# Mutating a minibinder against an ArsR family transcriptional regulator

Target, from Cardiobacteriaceae (possibly one domain of the protein): MMQDAVRAYRRRAILSLLEYDSDYRLSLDMLDLCLEQTGQNITYDQLQTEIAWLEEQGYISRSHPSPNLTMVTLTDRGLEIARGKARAHGIRDLRPSELRDIEARR

Starting minibinder, 92 residues: SLEEAAKELIKKILKAKSEKERRKIVRDFLRKNFGIGISIAIQDLLMGFVKYGKSKKDLSEVVASAKKLAKKEGDEEALEIIEIFEKAVEAQ

Backbone model:
Amino acid sequence: MMQDAVRAYRRRAILSLLEYDSDYRLSLDMLDLCLEQTGQNITYDQLQTEIAWLEEQGYISRSHPSPNLTMVTLTDRGLEIARGKARAHGIRDLRPSELRDIEARR
Amino acid sequence: SLEEAAKELIKKILKAKSEKERRKIVRDFLRKNFGIGISIAIQDLLMGFVKYGKSKKDLSEVVASAKKLAKKEGDEEALEIIEIFEKAVEAQ
């Protein structure tokens, strides 16, 4: 029960990081590092669990442009969720300040 | 300058005692010098420094791998940046 809220927060953080990228993609390792920087206390295994969930929902896709690199990319649907065009069960809603920041970058 | 920042990064990476310490060093470097929207070749470079950055030889191999990826992607800007890191590694 309480872990559902933590996972919803983590999923939002992942989508927000991906949305900041000009190509809407980051490696798993960069996501892990950036999540630590934002104060998310997440293990690499926990990150992979959330990535698998997001991919199952159709919000991201994974690819391997080199043997040591797993890339995570927003789908069109994932970008809508990341920008607050739609809400998703299991993902924390955007705060008003986050929505304003997204709109200011457009 | 990025040249100076790269030299400091390489020095710190080579002094680090663990992958965890190298990860912190790279995290701090990213905060000071890049936004989160960096090319995949530069991501490959920085993660290579975290995972394999125990020696000058290891760092040179990481640079070579990242250059190959930048060329495959046709990313000339990333290639120029990676060459700055190449020179920083060579100077150590």

The site combined a helical face, with target M30 and L33 beside acidic D29 and D32, and a strand running through R25, L26 and S27. The binder met it with helices 2 and 3.

All structures and binding changes here were computational predictions, not experimental observations. Each candidate was built on and compared with the best design so far, called the template.

## V26→R, L30→N and R31→K

In binder helix 2, L30 rested against target M30, R31 grazed target Q37, and V26 had no stable contact. Predicted binding strength was lower than for the template. The variant could not be placed reliably, but a polar asparagine may have been a poor partner for methionine.

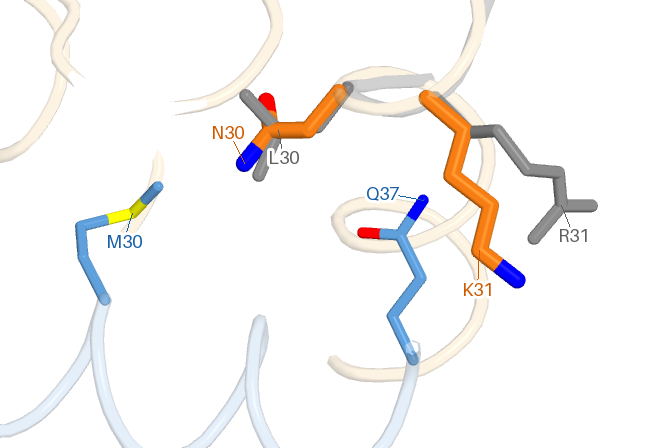
R31→K and L30→N overlaid on the earlier pose near target M30 and Q37, with old side chains gray, new ones orange and target residues blue. Only one of the repeated predictions is pictured each time, with dashes for its possible hydrogen bonds; the text goes by what most predictions agree on, which may be fewer bonds.

## R23→M and R27→N

Binder R23, in helix 2, formed a salt bridge with target D32 and leaned on L33, while binder R27 lay against target Q37. The pair made modelled binding weaker. No dependable pose emerged, though losing the salt bridge was a plausible cost.

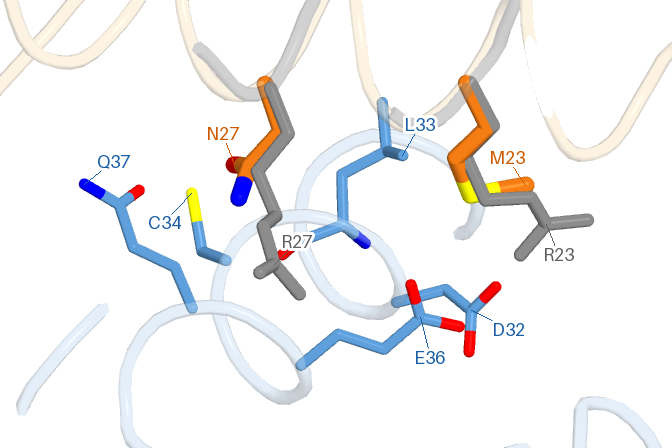
R27→N and R23→M overlaid on the earlier pose near target D32, L33 and Q37.

## R27→W and Q43→D

Binder R27 touched target Q37. Binder Q43, in helix 3, hydrogen-bonded to target S27 and contacted L26 and M30. The predicted verdict was greatly improved binding, and this candidate became the template.

W27 spread across target L33, C34, Q37 and T38, while D43 kept the bonds to S27's side chain and backbone. The pose shifted, bringing binder V26 onto target L33 and adding hydrogen bonds from binder R23 to target D32's backbone and from binder I38's backbone to target D21. The broad indole probably buried more surface, and the shorter aspartate may have fitted more snugly, but neither was tested alone.

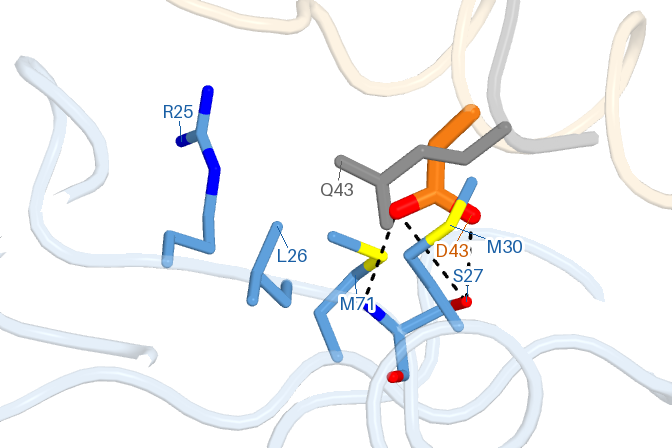
Q43→D beside target L26, S27 and M30.

## R23→A, L30→F and E73→V

Binder R23 now paired with target D32 and E36, L30 met target M30, and E73 in helix 4 brushed target P65. These substitutions sharply reduced predicted affinity.

A23 retained only target L33, and V73 had no lasting contact. F30 reached target Y20, L26 and C34, while binder W27 traded target L33 for L17. The new packing apparently could not offset the lost salt bridges and rearranged interface.

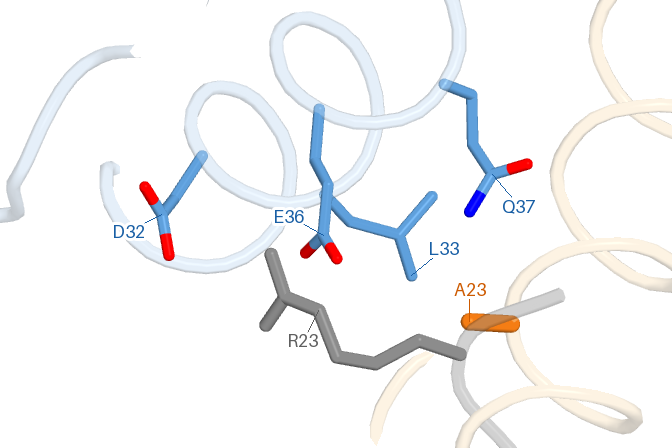
R23→A beside target D32, L33 and E36.

## L30→F, M47→Y and L69→R

Binder L30 sat against target M30, and M47 in helix 3 covered target D29, M30 and L33. The binder's L69, in helix 4, skimmed the target's own L69. The takeaway was that computed binding deteriorated badly. The pose was uncertain, but two bulky aromatics may have crowded target M30.

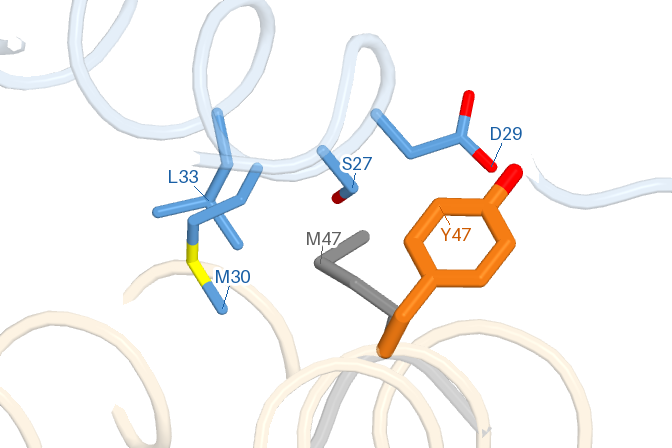
M47→Y overlaid on the earlier pose near target D29, M30 and L33.

## I40→P and S60→R

Binder I40, in helix 3, nestled against target R25, P65 and M71, while S60 in helix 4 had no regular partner. Predicted binding strength seemed level with the template, which was kept.

P40 held target P65 and M71 but lost R25, and R60 stayed unengaged. Proline was perhaps tolerated because it sat near the start of the helix.

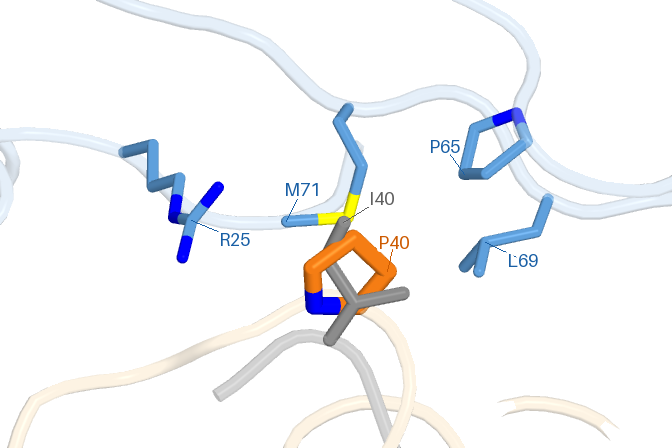
I40→P beside target R25, P65 and M71.

## R23→N and F34→E

Binder R23 bridged to target D32 and E36, whereas F34, late in helix 2, had no consistent contact. The mutations made modelled binding much weaker, and no trustworthy pose resulted. Short, neutral asparagine could not replace those salt bridges, and glutamate may have disturbed the binder's own packing.

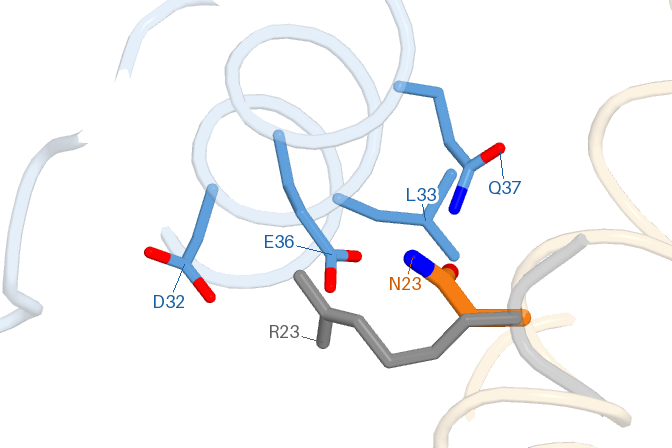
R23→N overlaid on the earlier pose near target D32, L33 and E36.

## K24→N and E73→N

Binder K24, in helix 2, only grazed target Q37, as binder E73 did target P65. The computed verdict was severely worsened binding. N24 gained a hydrogen bond to target Q37, and N73 had no stable partner. These contacts did not explain the drop.

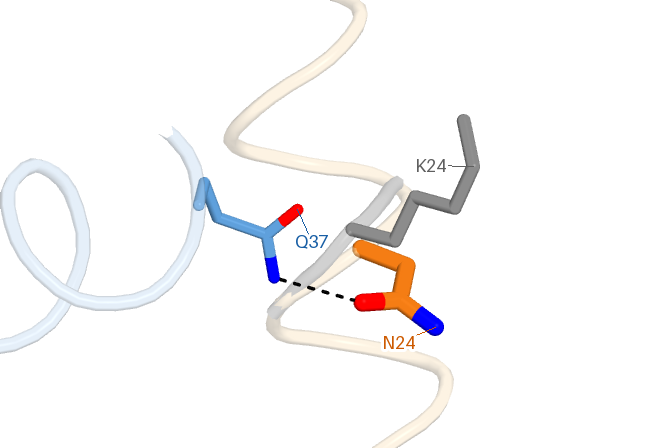
K24→N beside target Q37.

## R23→Q, K24→H and E73→L

Binder R23 engaged target D32, L33 and E36, while K24 and E73 made glancing contact with target Q37 and P65, respectively. The substitutions greatly reduced expected affinity.

None of the new residues held on to the target. Binder V26 also left target L33, although binder I36 gained target C34. Losing arginine's charge probably contributed.

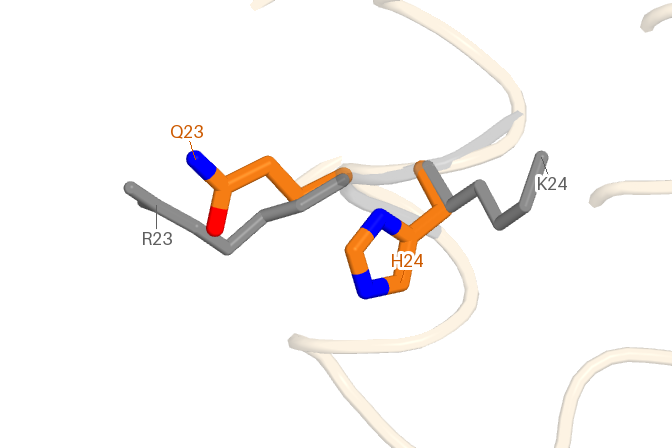
R23→Q and K24→H, with the old binder overlaid on the new pose and no target residue close enough to draw.

## R23→Y and F34→I

Binder R23 paired with the target's acidic D32 and E36, and binder F34 lacked a steady partner. Predicted binding deteriorated steeply. Without a reliable pose the cause was uncertain, but the result fitted a need for positive charge at position 23, which tyrosine could not supply.

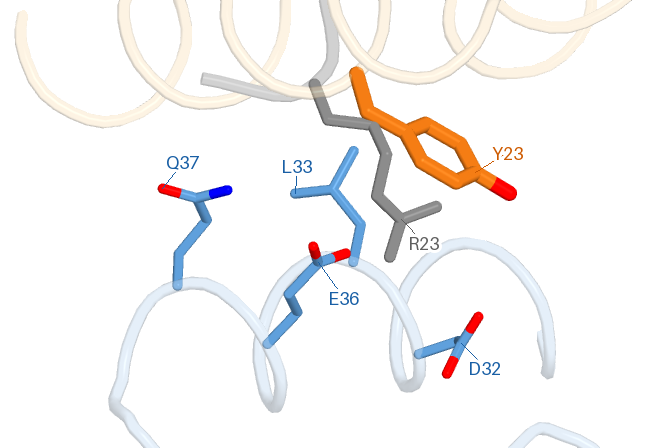
R23→Y beside target D32, L33 and E36.

## F34→L and D43→M

Binder F34 had no persistent contact, while D43 hydrogen-bonded to target S27 and touched M30. Computed binding strength was far below the template's. The variant had no convincing placement, but methionine's inability to reproduce aspartate's hydrogen bonds was a likely factor.

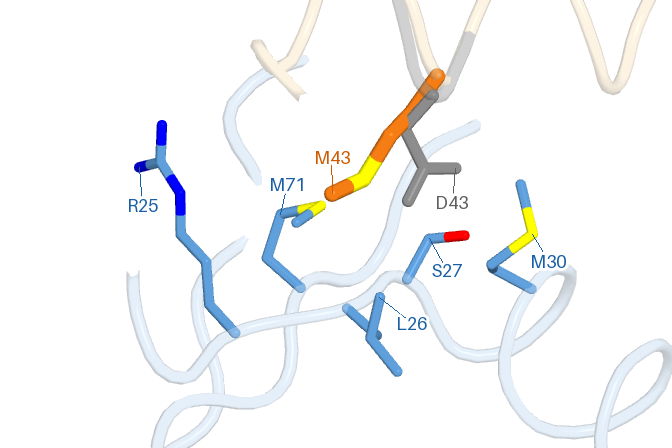
D43→M beside target L26, S27 and M30.

## L30→V, F34→M and G35→P

Toward the end of binder helix 2, L30 contacted target M30, F34 was unengaged, and G35 brushed target Y20. Together the mutations made predicted binding stronger, and this candidate became the template.

V30 kept target M30, M34 and P35 both settled against target Y20, and binder D44 gained target L69. Flexible methionine and proline's ring plausibly gave the tyrosine a better nonpolar surface, though individual contributions were not separated.

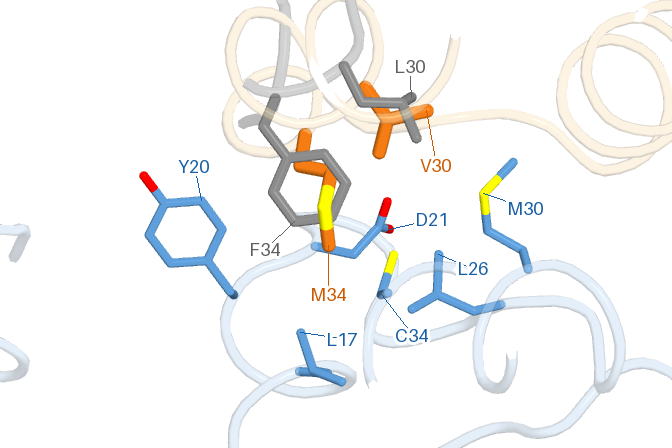
F34→M and L30→V beside target Y20, L26 and M30.

## I40→L and L46→M

In binder helix 3, I40 contacted target R25, P65 and M71, and L46 leaned on target M30. The modelled verdict was roughly steady binding, so the template stayed.

L40 retained target P65 and M71, while M46 only skimmed target M30. Binder M34 gained target L17, and binder D44 lost target L69. These small packing changes may have cancelled out.

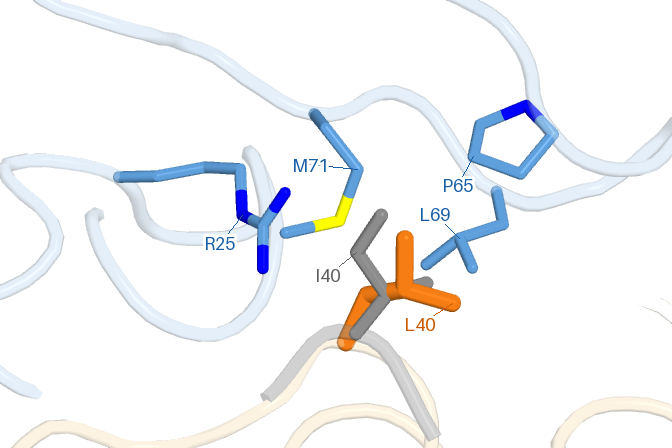
I40→L beside target R25, P65 and M71.

## L9→V and N33→I

Neither binder L9, in helix 1, nor N33, in helix 2, touched the target consistently. The substitutions enhanced predicted affinity and were carried forward in a new template.

V9 and I33 made no stable contact either. Binder I38 gained a backbone hydrogen bond to target R25, while binder G37 lost one to target S22. A subtle adjustment of the fold was possible, but the contacts left the gain unexplained.

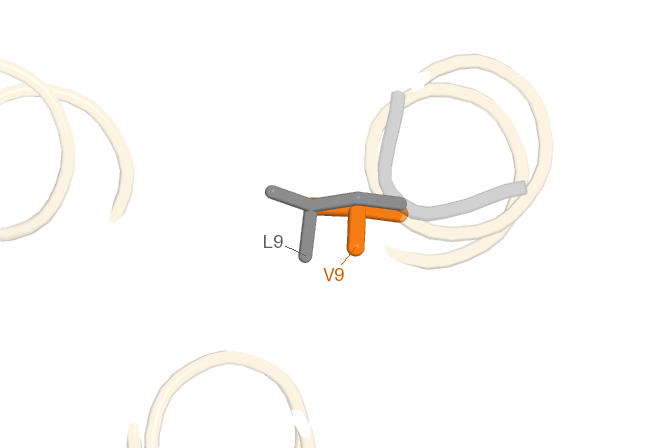
L9→V, with no target residue close enough to draw.

## M47→E and V50→S

In binder helix 3, M47 lay across target D29, M30 and L33, and V50 grazed L33. The takeaway was a large deterioration in expected binding. No reliable pose emerged, but glutamate may have repelled target D29, and both mutations removed nonpolar surface.

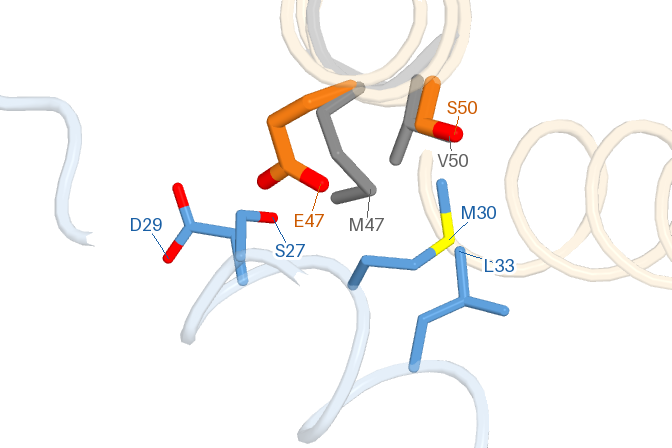
M47→E and V50→S overlaid on the earlier pose near target D29, M30 and L33.

## I36→V and K72→M

Binder I36, ending helix 2, lightly touched target S22, and K72 in helix 4 hydrogen-bonded to target P65's backbone. Predicted binding strength seemed level with the template, which was retained.

V36 formed a backbone hydrogen bond to target S22, while M72 merely brushed target P65. The gained bond perhaps balanced the lost one.

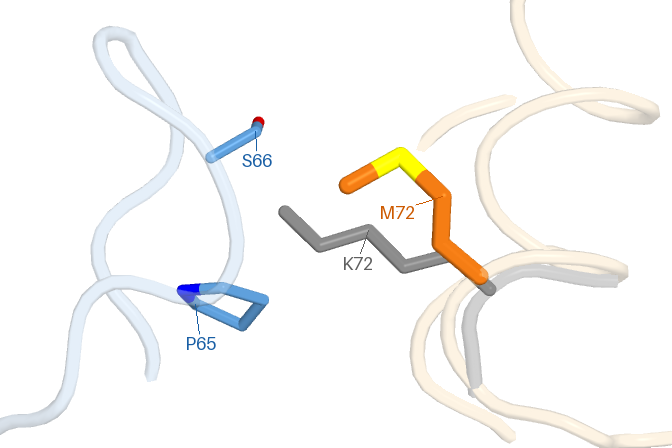
K72→M beside target P65 and S66.

## L46→R and L69→M

Binder L46 rested on target M30, and binder L69 grazed target P65 and L69. The pair made computed binding far weaker. The pose was unresolved, but forcing a charged arginine into the packing around target M30 was a plausible cause.

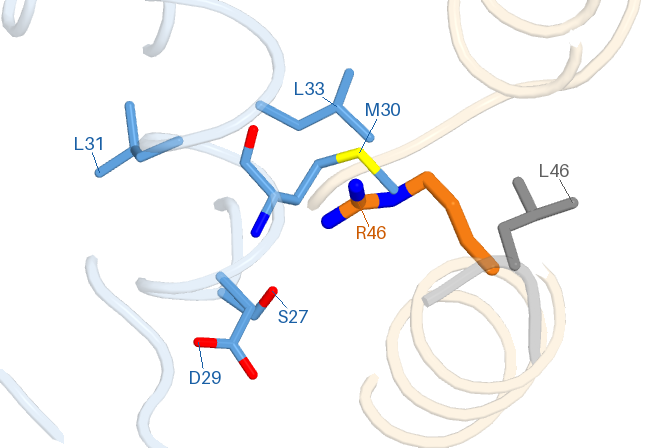
L46→R overlaid on the earlier pose near target S27, M30 and L33.

## The final design

The best design came from the L9→V and N33→I candidate, which also carried R27→W, L30→V, F34→M, G35→P and Q43→D. It was predicted to bind far better than the start, with a confidently modelled interface.

Final sequence: SLEEAAKEVIKKILKAKSEKERRKIVWDFVRKIMPIGISIAIDDLLMGFVKYGKSKKDLSEVVASAKKLAKKEGDEEALEIIEIFEKAVEAQ

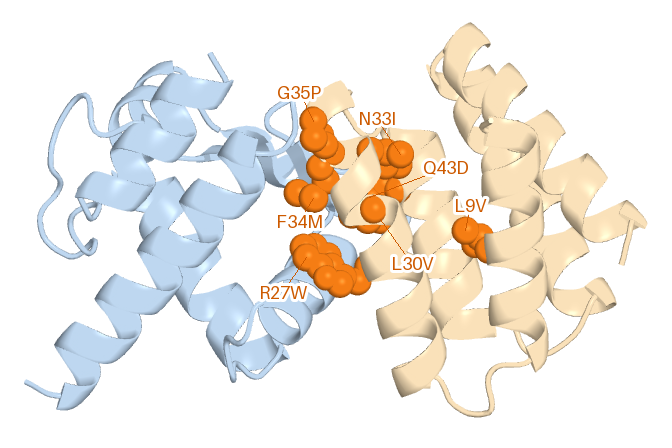
The final complex, with the target pale blue, the binder pale orange and side chains that differ from the start as orange spheres.

## What this target wants

On binder helix 2, the predictions favored arginine at 23 against target D32 and E36, and a broad aromatic at 27 over target L33, C34, Q37 and T38. They also favored a modest aliphatic residue at 30 against target M30, with methionine and proline at 34 and 35 against target Y20.

On helix 3, they favored a short hydrogen-bond acceptor at 43 for target S27, and nonpolar side chains at 46 and 47 around target M30. Binder K51 paired with target D29 but was never varied. Position 40 accepted isoleucine, leucine or proline, and binder K72 appeared replaceable.

The predictions disfavored candidates that replaced binder R23 or E73, or put asparagine or phenylalanine at 30, methionine at 43, arginine at 46, or glutamate or tyrosine at 47. Every candidate combined mutations, so each single-position preference remained an inference.